# Fitting a minibinder to the surface of QueH

How can a small protein cover exposed hydrophobic side chains while accommodating the charges around them? That is the problem at this site on the bacterial epoxyqueuosine reductase QueH, where aromatic rings and leucines lie among acidic and basic residues. All structures and binding effects here are predictions rather than measurements, and they may be mistaken.

Target: MNEKIIVHVCCGVCAITTFRFLEEKFEPIGFWFNPNIHPYEEYKKRLQNAGYVFQKLGRSIEWDMEYSIDKWFSLTTPVAKNKNLRCERCYEIRLEKTAQFASEKGIRFFTTTMFYSVHQNLEAIEKIGNLIAEKYSLNFLPMDLRSYYQKGQEISKNWLVYRQRYCGCLFSELEREGLFNEDIKKR

Starting minibinder, 67 residues: DELSLDDLIEIGKIVLRYMKRKGASYPDASKIAKGFLDILEGRGKEDKEAVKEFFDEVEAFLKSLRQ

This is the structural model for those sequences.
Amino acid sequence: MNEKIIVHVCCGVCAITTFRFLEEKFEPIGFWFNPNIHPYEEYKKRLQNAGYVFQKLGRSIEWDMEYSIDKWFSLTTPVAKNKNLRCERCYEIRLEKTAQFASEKGIRFFTTTMFYSVHQNLEAIEKIGNLIAEKYSLNFLPMDLRSYYQKGQEISKNWLVYRQRYCGCLFSELEREGLFNEDIKKR
Amino acid sequence: DELSLDDLIEIGKIVLRYMKRKGASYPDASKIAKGFLDILEGRGKEDKEAVKEFFDEVEAFLKSLRQ
Repeated sequence: MNEKIIVHVCCGVCAITTFRFLEEKFEPIGFWFNPNIHPYEEYKKRLQNAGYVFQKLGRSIEWDMEYSIDKWFSLTTPVAKNKNLRCERCYEIRLEKTAQFASEKGIRFFTTTMFYSVHQNLEAIEKIGNLIAEKYSLNFLPMDLRSYYQKGQEISKNWLVYRQRYCGCLFSELEREGLFNEDIKKR
Repeated sequence: DELSLDDLIEIGKIVLRYMKRKGASYPDASKIAKGFLDILEGRGKEDKEAVKEFFDEVEAFLKSLRQ
């Protein structure tokens, strides 16, 4: 019997290949907590899409449905012009909640579908995940699923899954509109 | 690396302009406003005209969304 692992789910697309990768050694259980997604219409769309994907996967997912964007905003905005720090605080918020859930369920392992992303700082995610795991006496499982990116996109197209083009946070939304830039004044 | 009060107000104005342009819903706008209030409470009370001016603008915007 494979050991259980709590998997933070950032999006439905990200879960497809992540869960297939994990199934070889683990019994993966999804955990939805994404206070970063703006606006609420996009949050609902991503949440509904994750539900659709998990139904097709035939896997369990637990939902933290509290839309805590006010807390996310208050924690990330003070460093918002430093994209690396802003994203690190976002990773911390989501990974700590995941570890808390794993601890409450007596499950020793956790990870995140963020490792699927070609746009995330995977080294920062691994560092932060390991620090949180130490805090909760858990094991964080780093992964590099970037070689699976194209296959995940093909499956998501065949399943007619909503495919996200950015992390969904307010600041990345502003950046895509050309309305906000990190402080890059003379790197 | 944390932003100054002036920089935070600047970001707040950028966010407010964006929400106005996109026609943000009241729940979205009110939660962002609350998040910004929490930041300023963490900084302690500052008697800065720019802070008061910004929150008056936010309040007017929230009021317009509830109509």

Each mutant is built from, and compared with, the current lead, the best design so far.

## Asp1 to Tyr and Ile11 to Ser

Binder Asp1, in the opening loop, rests on target Leu85, and Ile11 in helix 1 on target Phe180. What do tyrosine and serine do here?

The mutant ranks far lower. Tyr1 only grazes the target, and Ser11 scarcely reaches Phe180. Uncovering that ring may be costly, though either replacement could be responsible.

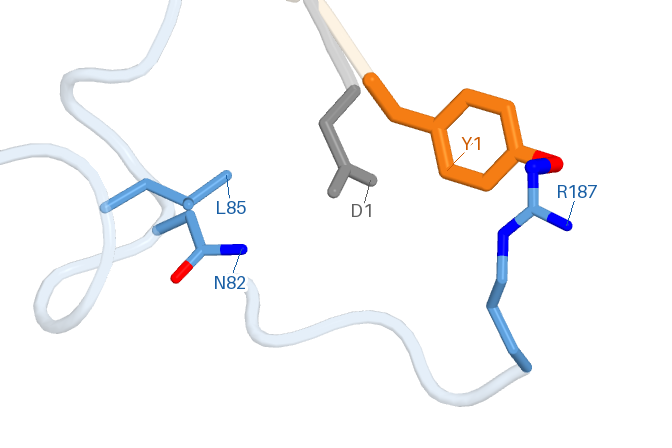
Asp1 to Tyr near target Asn82, Leu85 and Arg187, with the old side chain gray, the new one orange and target residues blue. Throughout, dashed lines are the polar contacts of just the one model drawn; only those that persist from model to model count as bonds in the text.

## Phe36 to Met and Asp38 to Glu

In binder helix 2, Phe36 meets target Phe73, while Asp38 sits near the like charge of target Asp70. Do more flexible side chains suit them?

The result is a predicted gain, and both replacements are kept. Met36 still meets Phe73. Glu38 remains near Asp70 but adds a hydrogen bond to target Ser74, so its longer reach may help.

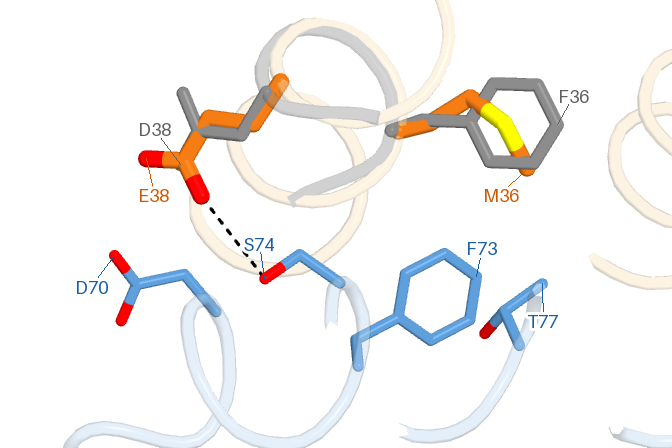
Phe36 to Met and Asp38 to Glu, with target Asp70, Phe73, Ser74 and Thr77.

## Val15 to Thr and Arg21 to Glu

On binder helix 1, Val15 touches target Leu170, and Arg21 forms a salt bridge with target Glu177. What follows from adding a hydroxyl and reversing a charge?

This mutant is predicted to bind more weakly. Thr15 makes only glancing contacts and Glu21 has no steady partner, so looser packing and the missing bridge are both plausible causes.

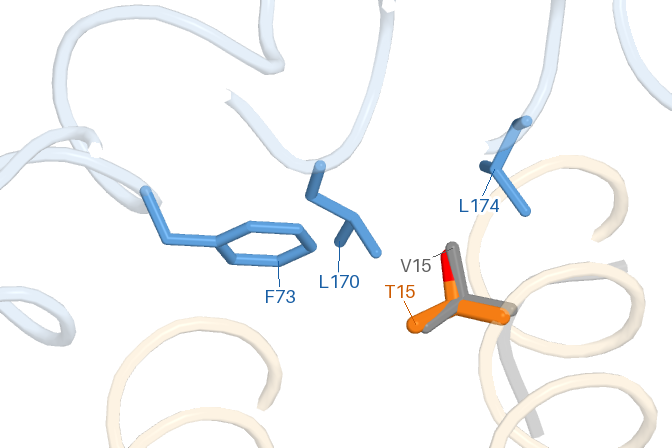
Val15 to Thr, with target Phe73, Leu170 and Leu174.

## Gly12 to Leu and Ile39 to Val

Binder Gly12, in helix 1, makes no lasting contact, while Ile39 in helix 2 spans target Phe73, Ser74, Thr77 and Pro78. What if one grows and the other shrinks?

The pair ranks higher and becomes the current lead. Leu12 reaches Phe73, while Val39 gives up only Pro78. Burying more of the ring is a likely benefit, although neither replacement is tested alone.

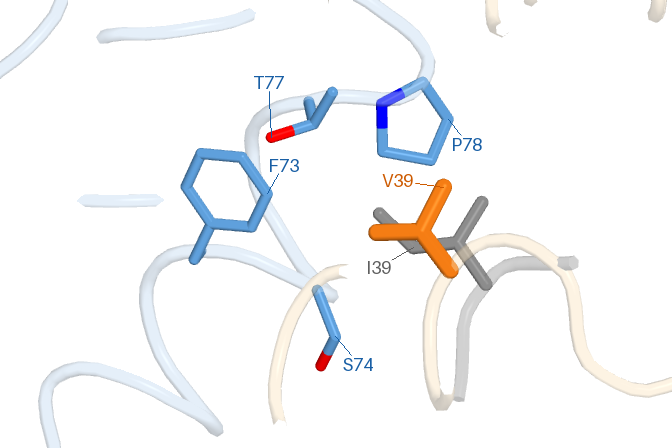
Ile39 to Val, with target Phe73, Ser74, Thr77 and Pro78.

## Glu38 to Leu and Val39 to Leu

Binder Glu38 hydrogen-bonds to target Ser74, and Val39 lies against target Phe73, Ser74 and Thr77. How do two leucines fare?

They bring a large predicted loss. No reliable binding arrangement emerges, so there are no contacts to explain it.

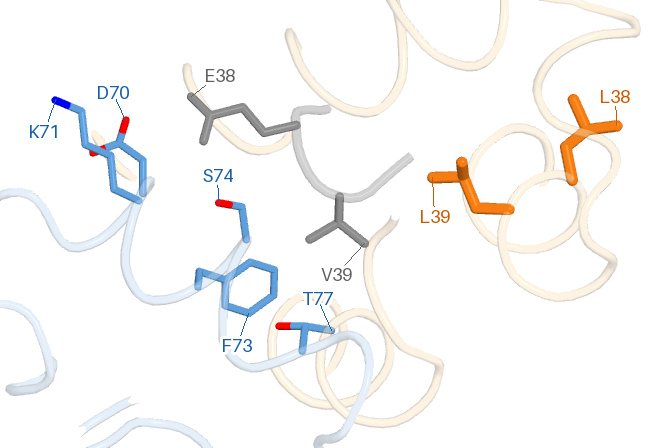
Glu38 to Leu and Val39 to Leu, laid onto the earlier design's pose beside target Asp70, Phe73, Ser74 and Thr77.

## Leu12 to Ile and Lys22 to Asn

Binder Leu12 covers target Phe73, and Lys22, further along helix 1, pairs with target Glu177. Can an isomer and a neutral amide take their places?

The mutant ranks far worse. Neither new residue holds a steady contact, and binder Asp28 loses its hydrogen bond to the backbone of target Tyr40. Isoleucine's earlier branching may keep it from the ring, while asparagine lacks lysine's length and charge.

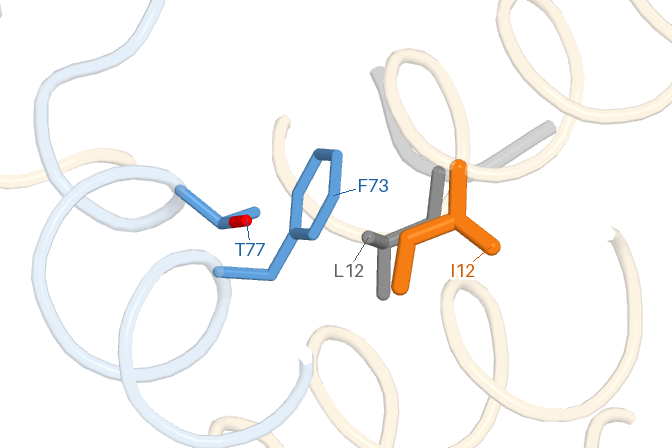
Leu12 to Ile, with target Phe73 and Thr77.

## Leu8 to Tyr and Lys34 to Arg

Binder Leu8 in helix 1 contacts target Thr77, and Lys34 in helix 2 lies against target Asp70. What do larger side chains bring?

Predicted binding is much weaker. Arg34 forms a salt bridge with Asp70, but Tyr8 shifts to target Pro78, and binder Lys31, Ile32 and Val39 lose packing contacts. The added bulk may disturb how helix 2 sits.

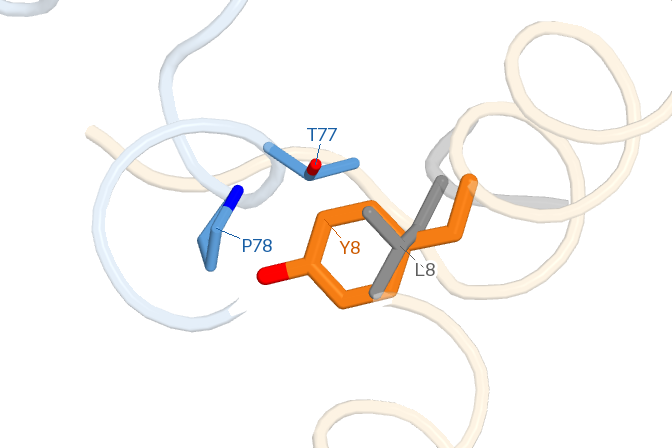
Leu8 to Tyr, with target Thr77 and Pro78.

## Asp7 to Tyr and Glu38 to Asp

Binder Asp7, in helix 1, brushes target Lys81, while Glu38 bonds to target Ser74. What happens with a ring at the first and a shorter acid at the second?

A large predicted loss follows. Tyr7 merely skims target Ile184. Asp38 loses Ser74 yet stays near target Asp70, probably leaving repulsion without compensation.

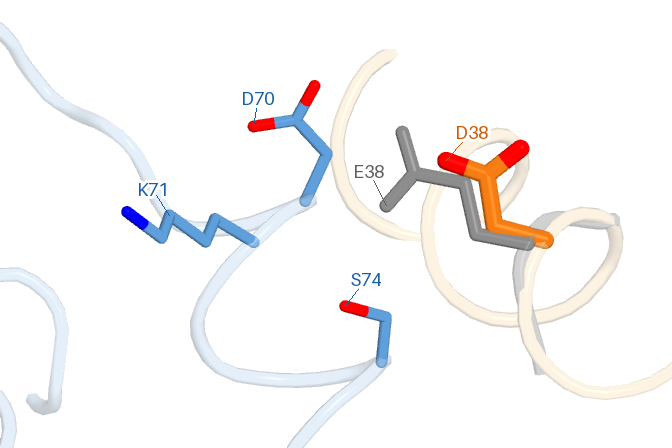
Glu38 to Asp, with target Asp70, Lys71 and Ser74.

## Asp1 to Leu and Glu38 to Ile

Binder Asp1 now only grazes target Leu85 and nearby residues, and Glu38 contacts target Ser74 close to Asp70. Suppose both acids become hydrophobic: what then?

The ranking hardly moves, and the current lead stays. Leu1 settles against Leu85 and Ile38 against Ser74. Relief from charge repulsion may offset the lost hydrogen bond.

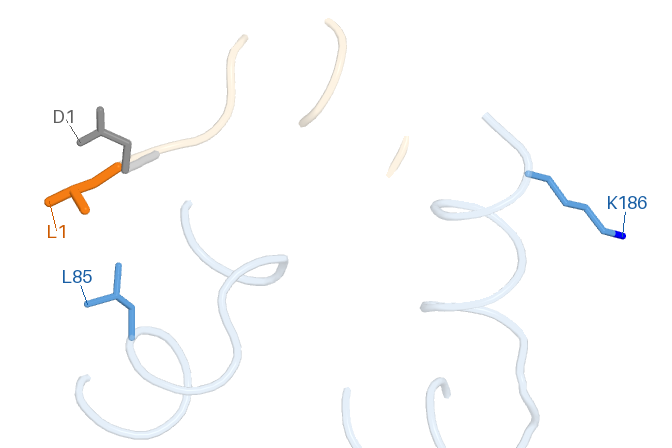
Asp1 to Leu, with target Leu85 and Lys186.

## Lys22 to Gln and Lys34 to Leu

Both binder lysines face target acids, Lys22 at Glu177 and Lys34 at Asp70. How do neutral residues compare?

They rank far lower. Gln22 has no stable partner, Leu34 hardly meets Asp70, and binder Val39 leaves target Thr77. Positive charge probably matters at one or both positions.

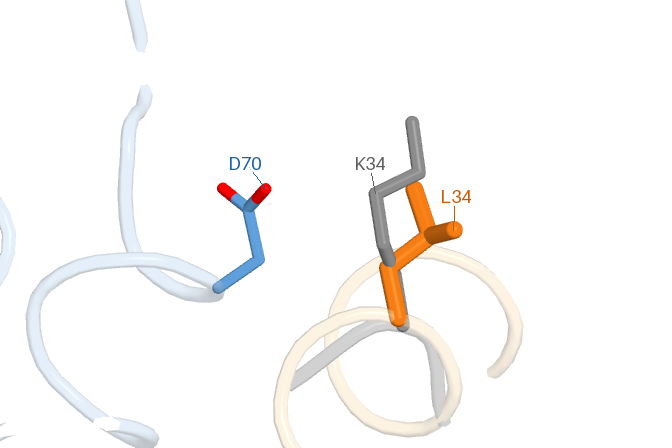
Lys34 to Leu, with target Asp70.

## Leu12 to Arg and Met36 to Leu

Binder Leu12 and Met36 meet target Phe73 from different helices. What comes of offering that ring arginine and leucine?

The mutant is predicted to bind far more weakly. Its placement is too uncertain to read contacts from, though burying a charge in a hydrophobic patch is one possible cause.

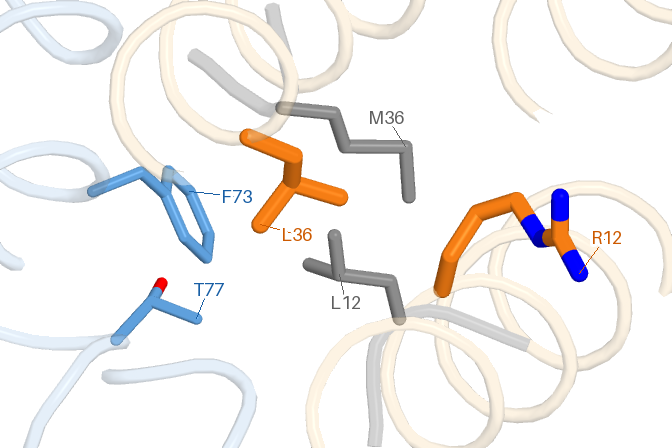
Leu12 to Arg and Met36 to Leu, with target Phe73 and Thr77.

## Asp1 to Asn and Lys31 to Arg

Binder Asp1 lightly touches target Leu85. Lys31, in helix 2, lies along target Tyr67 and Ile69 and hydrogen-bonds to the Tyr67 backbone. Do related side chains change anything?

The mutant ranks about the same and is not kept. Asn1 remains peripheral, and Arg31 retains the packing without the hydrogen bond, suggesting that this bond is dispensable.

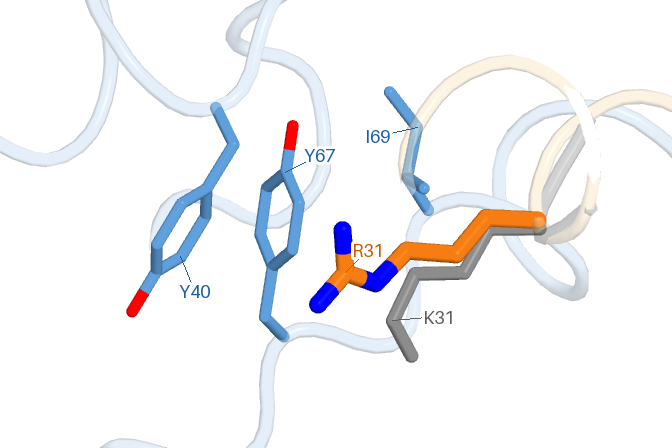
Lys31 to Arg, with target Tyr40, Tyr67 and Ile69.

## Asp7 to Glu and Leu12 to Glu

Binder Asp7 skims target Lys81, and Leu12 sits on target Phe73. How does glutamate do at both?

The predicted loss is large. Glu7 holds no contact, Glu12 meets target Thr77 instead of Phe73, and binder Val15 also leaves the ring. A carboxylate is probably poorly suited to this hydrophobic cluster.

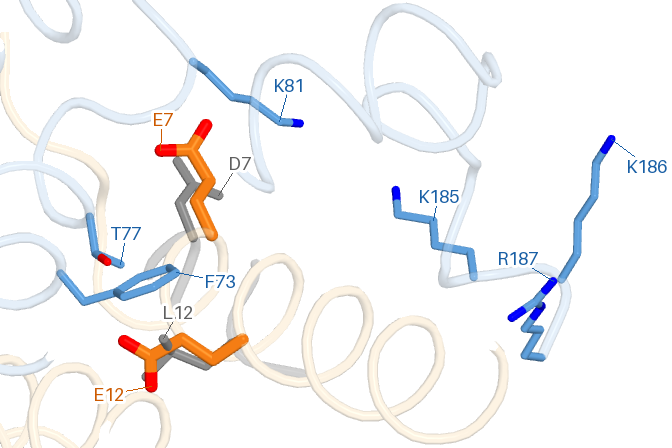
Asp7 to Glu and Leu12 to Glu, with target residues including Phe73, Thr77 and Lys81.

## Ile11 to Val and Pro27 to Phe

Binder Ile11 contacts target Lys81 and Phe180, whereas Pro27 in helix 2 has no regular partner. What if the first is trimmed and the second becomes aromatic?

This mutant is predicted to bind more tightly and becomes the current lead. Val11 keeps both partners, and Phe27 reaches target Tyr40 and Tyr67. The new aromatic packing plausibly helps, even as binder Val39 trades target Phe73 and Thr77 for Pro78.

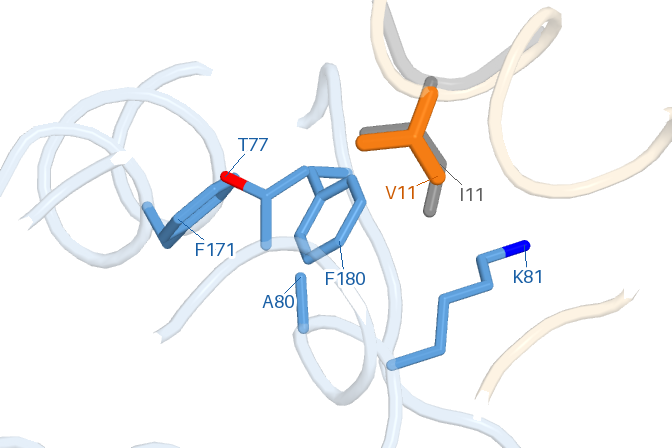
Ile11 to Val, with target residues including Lys81, Phe171 and Phe180.

## Lys13 to Arg and Asp56 to Lys

Neither binder Lys13 in helix 1 nor Asp56 in helix 3 steadily touches the target. Does replacing them matter?

The ranking is essentially unchanged, so the current lead stands. Binder Ile14 gains contact with target Phe180, but both new residues stay off the interface, which likely explains the tie.

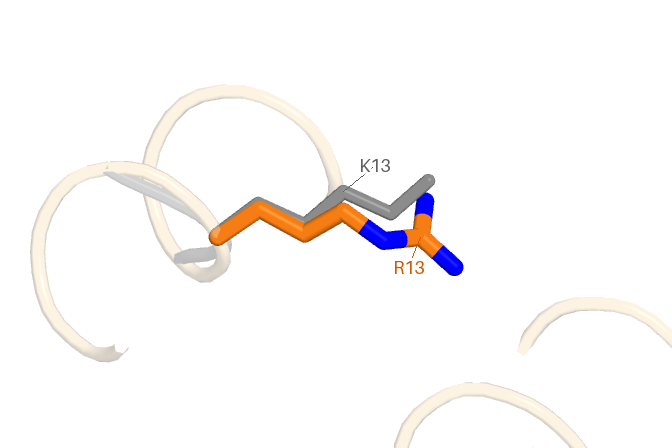
Lys13 to Arg, with no target residue close enough to draw.

## What this surface asks of a binder

The best design carries Ile11 to Val, Gly12 to Leu, Pro27 to Phe, Phe36 to Met, Asp38 to Glu and Ile39 to Val. It ranks far better than the start, with a confidently predicted interface.

Final sequence: DELSLDDLIEVLKIVLRYMKRKGASYFDASKIAKGMLEVLEGRGKEDKEAVKEFFDEVEAFLKSLRQ

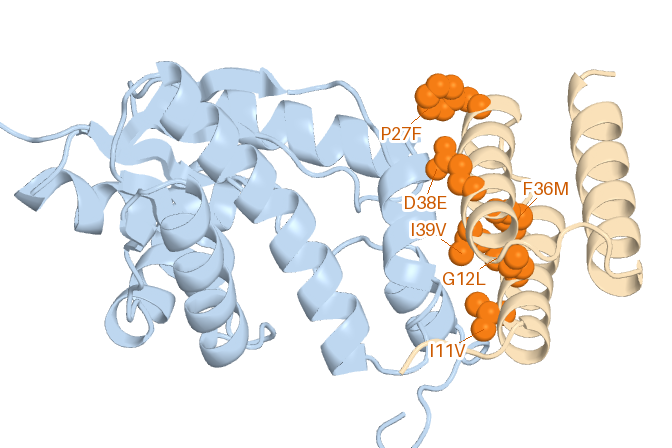
The final complex, with the target pale blue, the binder pale orange and side chains that differ from the start as orange spheres.

Because replacements come in pairs, preferences at single positions are inferences. The predictions favor hydrophobic cover for target Phe73 from binder Leu12, Val15, Ile32 and Met36, and an aromatic residue at binder position 27 against target Tyr40 and Tyr67. They also favor aliphatic side chains at binder positions 8, 11 and 39. Binder Tyr18, never varied, lies across the target's Leu170 to Leu179 stretch.

At the edges, the predictions favor positive charges at binder positions 21 and 22 facing target Glu177, and lysine at 34 facing target Asp70. Binder position 38 appears to need a side chain that reaches target Ser74, as glutamate and isoleucine do, while positions 1, 13 and 56 look more tolerant.

The predictions disfavor mutants that put charge or early branching at binder position 12, polar residues at 11 or 15, tyrosine at 8 or leucines at both 38 and 39, as well as those that deprive the target's acids of their positive partners.